# An antibody Fv against a TrmB domain protein

## The starting interface

The starting design was an antibody Fv modelled against the transcription regulator TrmB N-terminal domain-containing protein, where it lay across a helical surface and the neighbouring strands and loops. Every structure and outcome described here was predicted by computer, and none was measured.

Target sequence: MSDKMLETETASATAPSLPRELQSPRAKLVYLYLTTNGDATVSEMGESLGMKKLSLYSILKTLRSEGLVDCDGDCYVPN

Starting design: VH: QVQLQQPGAELVKPGASVRLSCKASGYTSTIRDMYWVRQRPGQGLQSIGGITSSSRRINFNERFKTKATLTVDKSSSIAYLQLNSLTSEDSAVYYCTREVPDKGGHYTTYWGQGTLVTVSA VL: DIQMTQTTSSLSASLGDRVTISCRASQDIDDGLNWYQQKPDGTVKLLIYYTNNLQSGVSSRFSGSGSGTDYSLTIKNLEQEDIATYFCQQDDSYPWTFGGGTKLEIK

Co-folded model of the target and the binder:
């Protein structure tokens, strides 16, 4: 029957969507970059987003503590 | 522990090319980014640039855009630096290095032991 | 490119001394300054990242300080194993650039 497939579920696996708990514009940008590109290193994010490594490592630590990203070798990946 | 293995030395003639290898092994051997740095005799360290596993250059020093070509073979975890049109000014130790995130929200760097390239007629 | 200057190319000191190695950037690098140690056998390791953060596994005899364009590395209680060349490096702007190095010898 009519299946609200979408109901709910979200297309977030295929289209980026920002979790509500992200408050910082820079954190939103980093998360969006990772979900759009699938994975990245800190150097890739720094070069692409114009962000300094110290800021990125701080943001990524927060995203990781919230379960939104993981670390896979030298890359960060979205959960 | 991550280890980066490089050949100890290469002897090459002027005008030739050489391809230097850097093999990652150990704790996290999958290469995503690899960076190259050279040190001419008696001189400091000079960045060449980096390469991603999708073969995109990052942090590249434009002084080397015709001298150096970076490639990576992620299935074998080997990165390559090809040096073209060698002259005696290219005689140097060439290091590979990579940056790995740590749990504390910072990072560690790992360096190979370097390959000594000697360009001699 | 940002030029990094270490005006002292060679420094001689005694065991147990405190030494300070200076590094100046050609523009403000906003604390994006790292210190590397290169041993005589060529091995390189990171000592200090982002001005004053000690890398894991590095002796607390090493410390870093500075801001803006002026930075320094301090080694206290100098030991034989500290014989090395010390490089500053900025990662605030691409390409990353290194200072010319300061060779430390123990007399």
């Amino acid at each position: 029957m009519s299946d609200k497939m979408l109901e709910t579920e979200t297309a977030s696996a295929t289209a980026p969507s920002l979790p509500r708990e992200l408050q910082s514009p820079r954190a939103k940008l980093v998360y969006l970059y990772l979900t759009t590109n699938g994975d990245a290193t800190v150097s890739e994010m720094g070069e692409s987003l114009g962000m300094k490594k110290l800021s990125l490592y701080s943001i990524l630590k927060t995203l990781r503590s919230e379960g939104l990203v993981d670390c896979d070798g030298d890359c960060y990946v979205p959960n | 522990q991550v280890q980066l293995q490089q050949p100890g030395a290469e002897l090459v003639k002027p005008g030739a090319s050489v391809r230097l290898s850097c093999k990652a092994s150990g704790y996290t051997s999958t290469i995503r980014d690899m960076y190259w740095v050279r040190q001419r005799p008696g001189q400091g360290l000079q960045s060449i640039g980096g390469i991603t596993s999708s073969s995109r250059r990052i942090n590249f020093n434009e002084r080397f855009k015709t001298k150096a070509t970076l490639t990576v073979d992620k299935s074998s975890s080997i990165a390559y630096l090809q040096l073209n049109s060698l002259t005696s000014e290219d005689s140097a130790v060439y290091y590979c290095t990579r940056e790995v995130p740590d749990k504390g929200g910072h990072y560690t760097t790992y360096w190979g032991q370097g390959t000594l390239v000697t360009v001699s007629a | 490119d940002i030029q990094m200057t270490q005006t002292t190319s060679s420094l001689s000191a005694s065991l147990g001394d405190r030494v300070t190695i200076s590094c100046r950037a050609s523009q403000d690098i906003d604390d994006g300054l790292n210190w590397y140690q290169q041993k005589p056998d060529g091995t390189v390791k990171l000592l200090i990242y982002y001005t004053n953060n000690l890398q894991s596994g590095v002796s607390s005899r090493f410390s870093g300080s500075g801001s803006g364009t002026d930075y320094s590395l301090t080694i206290k209680n100098l030991e034989q194993e500290d014989i090395a060349t010390y490089f500053c490096q900025q990662d605030d702007s691409y390409p990353w650039t290194f200072g010319g190095g300061t060779k430390l010898e123990i007399k």

HC and LC mark the binder's heavy and light chains, and residues are numbered sequentially along each chain.

The HC loops covered a largely acidic surface. HC Arg32 formed salt bridges with target Asp39 and Glu44, HC Arg56 with target Glu47, and HC Arg98 with target Asp74. Nearby, the charges were reversed: target Lys52 paired with LC Asp30 and Asp92, and target Lys53 with HC Glu99 and LC Asp91. HC Pro101, HC Tyr107 and LC Tyr50 added nonpolar packing. This design served as the first running best.

## CDR-H3 and the surface from target Lys53 to Tyr76

Trial 1 put valine in place of HC Glu99, and computed binding went down sharply. The glutamate had made a salt bridge with target Lys53 and a hydrogen bond with target Tyr57. Valine's side chain can make neither, which probably explained the loss, although the variant could not be placed reliably on the target. The edit was discarded.

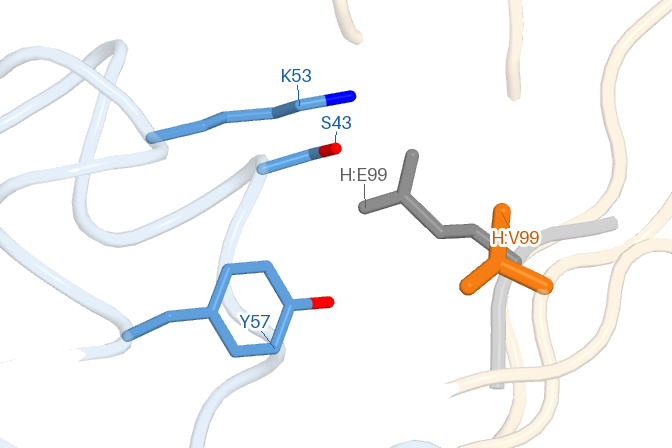
Valine in place of HC Glu99, overlaid on the earlier pose near target Ser43, Lys53 and Tyr57, with the old side chain gray, the new one orange and target residues blue. Here and below, any dashes link polar atoms that lie close in one sampled model; the text follows the consensus of the predictions, so the two can differ.

Trial 2 combined asparagine in place of HC Val100, tryptophan in place of HC Tyr107 and isoleucine in place of LC Tyr50, giving a poorer predicted binder. HC Val100 had only grazed target Gly73, but HC Tyr107 had rested against target Lys53 and Tyr57, and LC Tyr50 against target Lys53 and Leu54, with a hydrogen bond to the leucine's backbone. Disturbing these tyrosines was a plausible cause, but the new binding arrangement was uncertain and no edit was tested alone. None was kept.

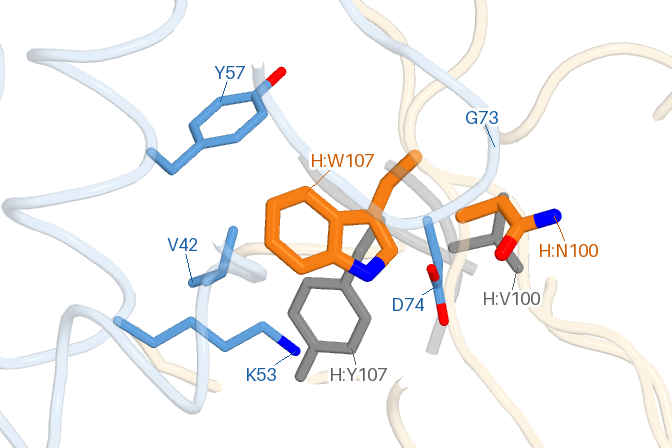
Tryptophan in place of HC Tyr107 and asparagine in place of HC Val100, near target Lys53, Tyr57 and Gly73.

Trial 3 introduced asparagine in place of HC Pro101 and tyrosine in place of LC Trp96, a pair predicted to be harmless. The asparagine retained the proline's packing against target Cys71 and Tyr76, and exchanged contact with target Asp74 for a hydrogen bond between its backbone and that of target Gly73. The tyrosine settled against target Lys53. These gains may have offset losses elsewhere, including the salt bridge from LC Asp30 to target Lys52. The running best did not change.

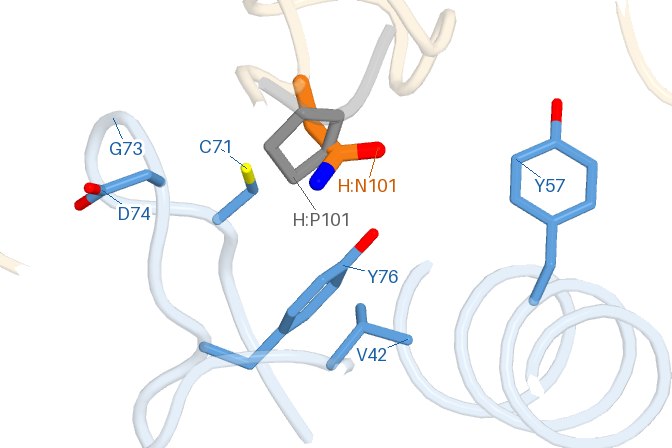
Asparagine in place of HC Pro101, beside target Cys71, Gly73, Asp74 and Tyr76.

In trial 4, tyrosine in place of HC Thr52 and isoleucine in place of HC Pro101 were predicted to destabilize the complex. The tyrosine spread beyond target Glu44 to Ser43 and Glu47, while the isoleucine reached target Tyr57 and left Asp74. HC Arg57 took over the salt bridge to target Glu47 from HC Arg56, but HC Arg32 lost its bridge to target Glu44 and HC Tyr35 its hydrogen bond to target Ser43. The added bulk may have disrupted this polar network, and both edits were dropped.

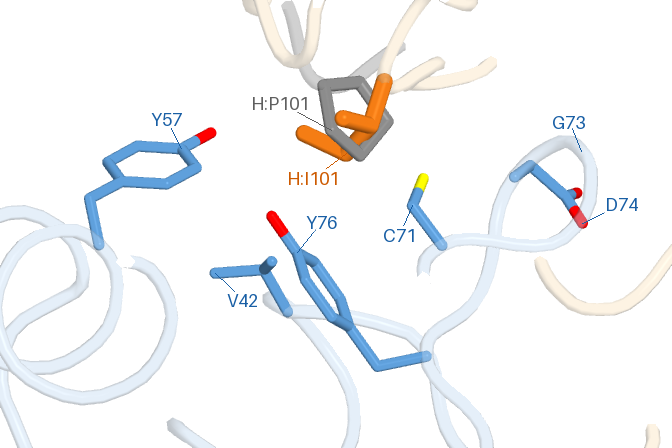
Isoleucine in place of HC Pro101, with target Tyr57, Cys71, Asp74 and Tyr76.

Trial 5 put aspartate in place of HC Gly104, and computed binding went up. The glycine had only brushed target Lys61, whereas the new residue formed a backbone hydrogen bond with target Arg64. Neighbouring HC Gly105 gained one with target Tyr76. A negative charge plausibly suited this basic patch, but no salt bridge appeared, so a shift in the loop may also have mattered. The variant became the running best.

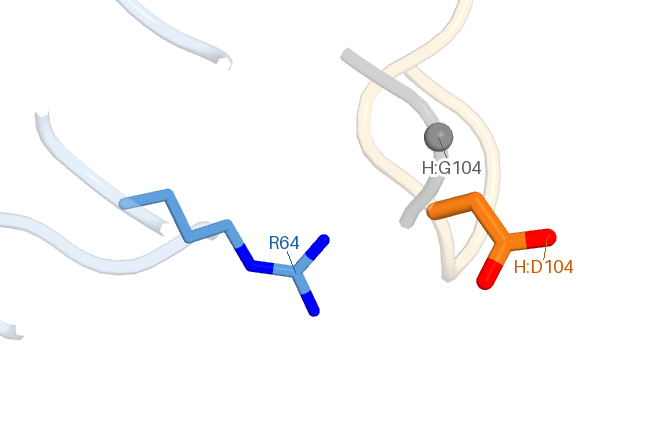
Aspartate in place of HC Gly104 near target Arg64, with the old binder overlaid on the new pose.

## Around target Thr41, Ser43 and Leu54

Trial 6, with glycine in place of HC Tyr35 and serine in place of HC Asn59, produced a much poorer predicted binder. Glycine removed the hydrogen bond to target Ser43, while the serine gained a backbone hydrogen bond with target Glu47. Farther away, HC Glu99 lost its hold on target Tyr57, and HC Asp104 its bond to target Arg64. The tyrosine ring may have supported the surrounding loops, though its effect was not isolated. Neither edit was retained.

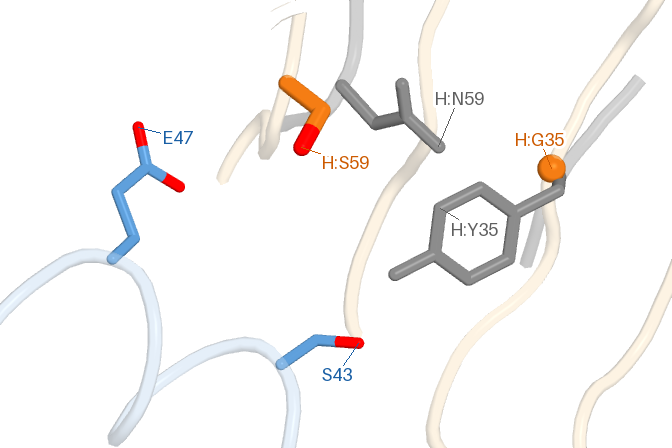
Serine in place of HC Asn59 and glycine in place of HC Tyr35, with target Ser43 and Glu47.

Trial 7 brought together isoleucine in place of HC Asp33, phenylalanine in place of HC His106 and isoleucine in place of LC Tyr94, and the set was predicted to stabilize the complex. The aspartate had hydrogen-bonded to target Thr41 but sat near the like charge of target Glu44. Isoleucine kept the packing against that threonine and presumably relieved the repulsion. HC Phe106 lay against target Tyr57, Ser58 and Lys61, a surface the histidine had scarcely reached, while LC Ile94 only skimmed target Glu47. The credit could not be divided, and all three edits entered the running best, despite the loss of the backbone bonds gained in trial 5.

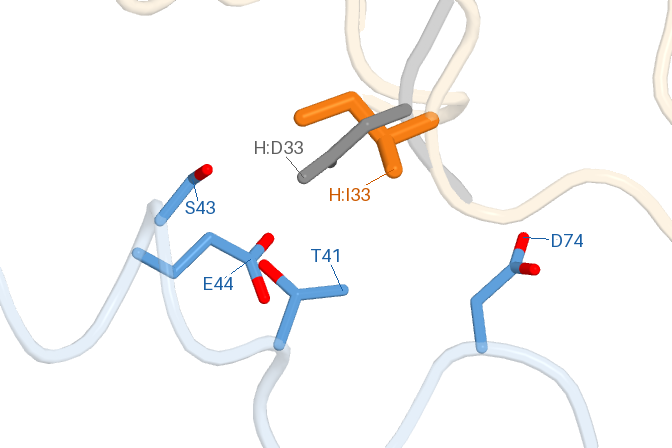
Isoleucine in place of HC Asp33, among target Thr41, Ser43, Glu44 and Asp74.

In trial 8, glycine in place of LC Asp31 left computed binding about the same. The aspartate had made only glancing contact with target Leu54, and glycine made none that persisted. This position appeared to contribute little, and the running best kept its aspartate.

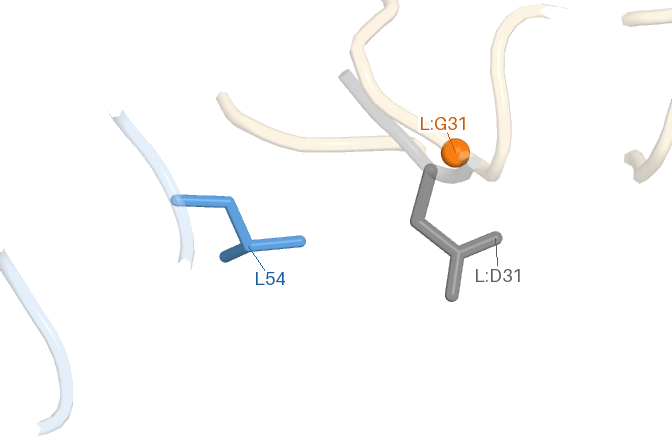
Glycine in place of LC Asp31, near target Leu54.

## The charges at target Asp74, Lys53 and Glu47

Trial 9 used proline in place of HC Arg98 and glutamine in place of LC Asp91, which together were predicted to be very harmful. Each removed a charged partner, of target Asp74 and Lys53 respectively, and proline may also have distorted the base of CDR-H3. No dependable model of the complex emerged, and the pair was set aside.

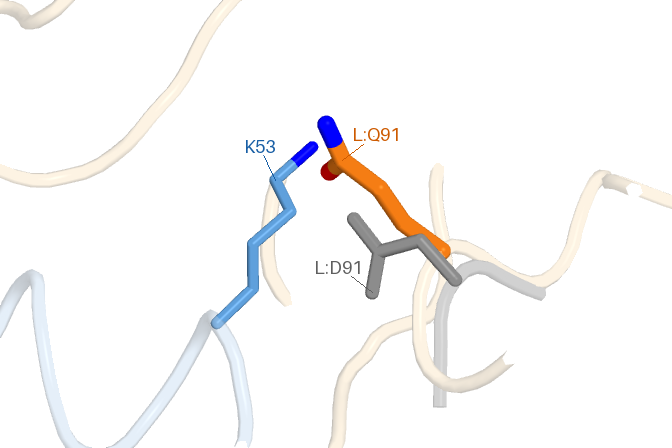
Glutamine in place of LC Asp91, overlaid on the earlier pose beside target Lys53.

Trial 10 put aspartate in place of HC Ile33, isoleucine in place of HC Thr108 and lysine in place of LC Ile94, and computed binding went down. The aspartate hydrogen-bonded to target Thr41 and Ser43, and the lysine formed a salt bridge with target Glu47. HC position 108 had no lasting contact before or after. However, a negative charge again lay near target Glu44, and HC Ile58 lost its packing against target Ser43 and Glu44. These costs may have outweighed the new polar bonds, consistent with trial 7. The running best stood.

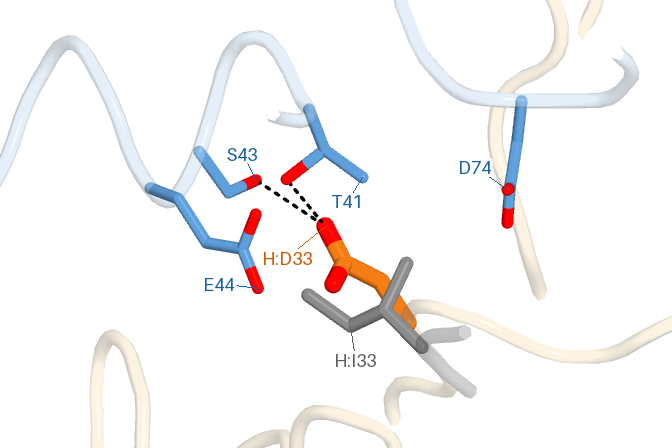
Aspartate in place of HC Ile33, with target Thr41, Ser43, Glu44 and Asp74.

## The HC loops facing target Tyr57 and Asp74

In trial 11, histidine in place of HC Tyr107 was predicted to destabilize the complex severely. Histidine still met target Tyr57 and also reached target Val42 and Tyr76, but adjacent HC Phe106 came away from target Ser58 and Lys61. The tyrosine may therefore have helped to position its neighbour, and it stayed in the running best.

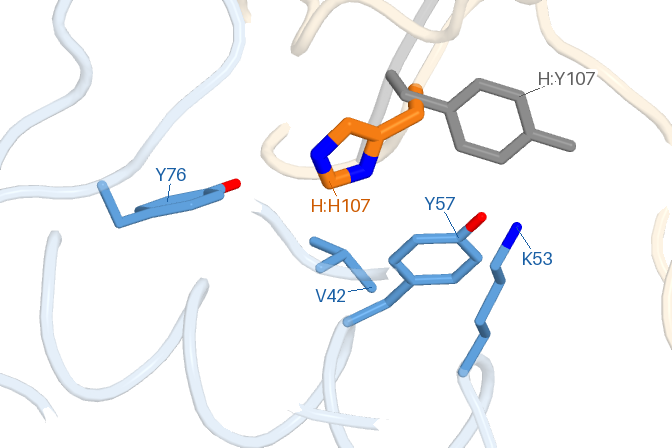
Histidine in place of HC Tyr107, among target Val42, Lys53, Tyr57 and Tyr76.

Trial 12 paired glutamate in place of HC Lys103 with isoleucine in place of HC Phe106, giving a far poorer predicted binder. The lysine had been at the edge of contact with target Arg64, whereas the phenylalanine had covered target Tyr57, Ser58 and Lys61. Losing the ring seemed the likelier cause, but the variant's placement was too uncertain to confirm this. Both edits were discarded.

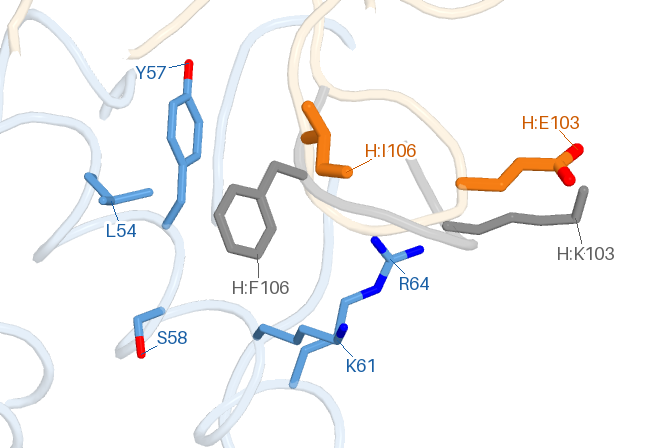
Isoleucine in place of HC Phe106 and glutamate in place of HC Lys103, near target Tyr57, Ser58, Lys61 and Arg64.

Trial 13 put lysine in place of HC Ile31, and computed binding fell steeply. The isoleucine had hardly touched target Asp74, and the variant had no reliable bound structure, so the contacts did not explain the result. A nearby acid was evidently no guarantee that a positive charge would help. The isoleucine remained.

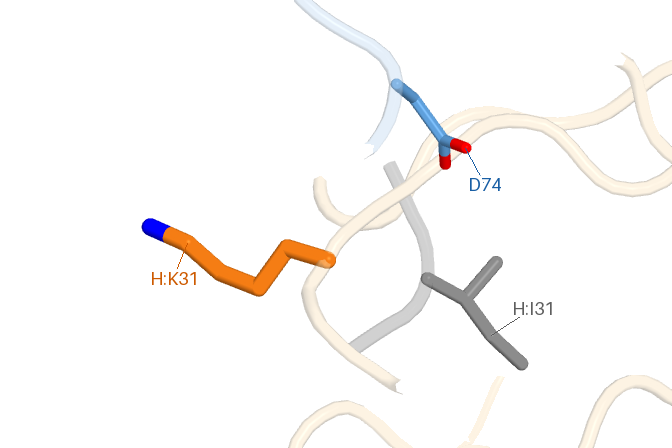
Lysine in place of HC Ile31, overlaid on the earlier pose near target Asp74.

In trial 14, leucine in place of HC Tyr35, asparagine in place of HC Thr52 and arginine in place of HC Pro101 were predicted to be strongly harmful. The tyrosine had bonded to target Ser43, the threonine had rested on target Glu44, and the proline had fitted against target Cys71, Asp74 and Tyr76. Leucine lacks a hydroxyl, and arginine may have been too long for the proline's site. Without a trustworthy structure these remained inferences, and no edit was carried forward.

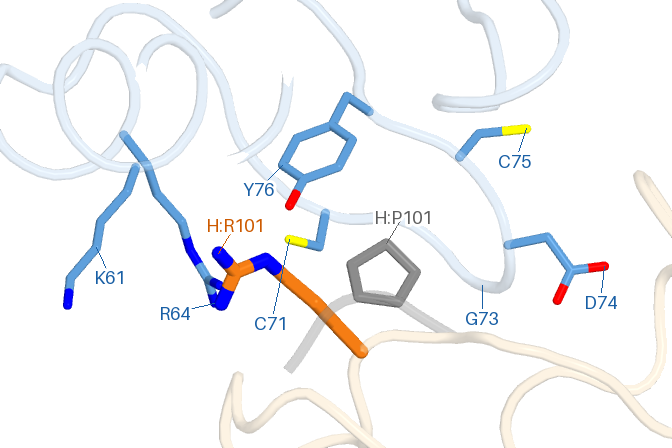
Arginine in place of HC Pro101, overlaid on the earlier pose with target Cys71, Asp74 and Tyr76.

## CDR-L3 and its CDR-H3 neighbours

Trial 15 combined isoleucine in place of HC Phe106, alanine in place of LC Gly32 and tyrosine in place of LC Ile94, and computed binding went down greatly. HC Ile106 only grazed target Tyr57 and Tyr76. LC Ala32 made no persistent contact, and LC Tyr94 merely brushed target Lys53. HC Glu99 also lost its hydrogen bond to target Tyr57. As in trial 12, the result suggested a need for the flat phenyl ring, although neither trial isolated it. The running best was unchanged.

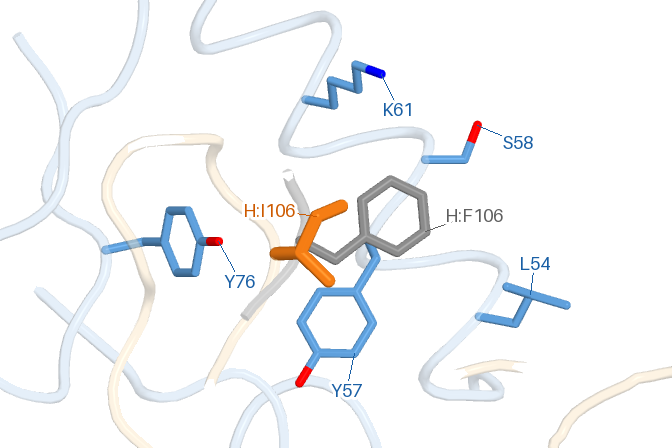
Isoleucine in place of HC Phe106, with target Leu54, Tyr57, Ser58, Lys61 and Tyr76.

Trial 16, with asparagine in place of HC Gly105 and aspartate in place of LC Trp96, gave a better predicted binder. Neither new residue held a steady contact with the target, and the tryptophan's packing against target Lys53 disappeared. HC Ile33 gained packing against target Asp74, but hydrogen bonds to target Ser43 and Arg64 were lost elsewhere. The contacts offered no clear explanation for the improvement. Both edits joined the running best.

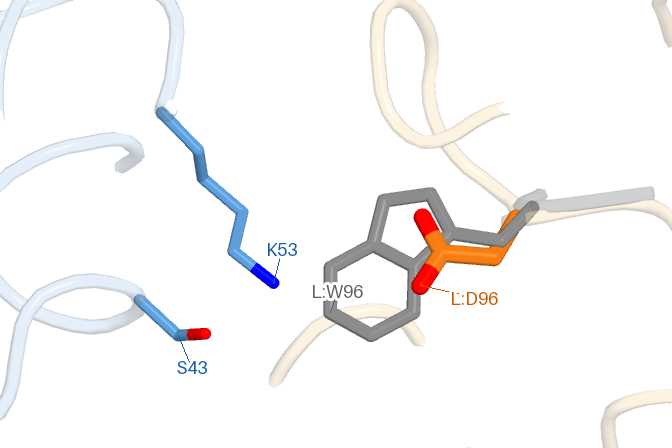
Aspartate in place of LC Trp96, near target Ser43 and Lys53.

## The whole interface

The design from trial 16 was the best overall and a far better predicted binder than the start, with a confidently modelled interface. It carried HC Ile33, Asp104, Asn105 and Phe106, together with LC Ile94 and Asp96.

Final design: VH: QVQLQQPGAELVKPGASVRLSCKASGYTSTIRIMYWVRQRPGQGLQSIGGITSSSRRINFNERFKTKATLTVDKSSSIAYLQLNSLTSEDSAVYYCTREVPDKDNFYTTYWGQGTLVTVSA VL: DIQMTQTTSSLSASLGDRVTISCRASQDIDDGLNWYQQKPDGTVKLLIYYTNNLQSGVSSRFSGSGSGTDYSLTIKNLEQEDIATYFCQQDDSIPDTFGGGTKLEIK

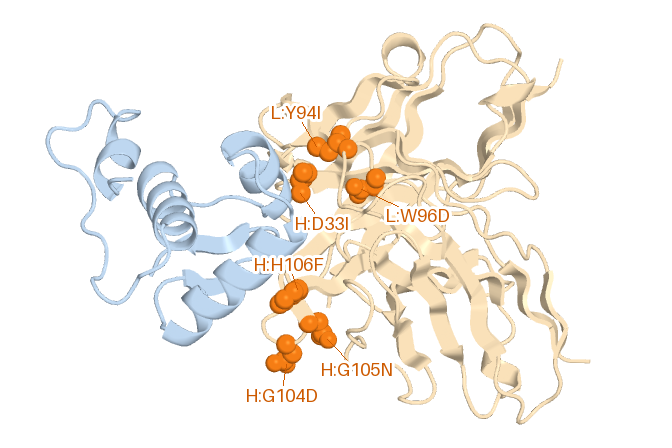
The final complex, with the target pale blue, the binder pale orange and the side chains that differ from the start as orange spheres.

The predictions favored a binder that matched both charged regions of the target. Arginines at HC 32 and 98 met target Asp39, Glu44 and Asp74, while acids at HC 99, LC 30 and LC 92 met target Lys52 and Lys53. The helix bearing target Leu54 and Tyr57 appeared to suit aromatic rings, supplied by HC Phe106, HC Tyr107 and LC Tyr50. The favored design also had a nonpolar side chain at HC 33 against target Thr41, a tyrosine at HC 35 bonded to target Ser43, a compact residue at HC 101, and aspartate at HC 104.

The predictions disfavored valine at HC 99, histidine at HC 107 and lysine at HC 31, each tested alone. Combined edits argued more tentatively against placing an acid beside target Glu44, removing the ring at HC 35 or 106, or giving up the charges at HC 98 and LC 91 together. New contacts were often no gain in computed binding when established ones were lost alongside them.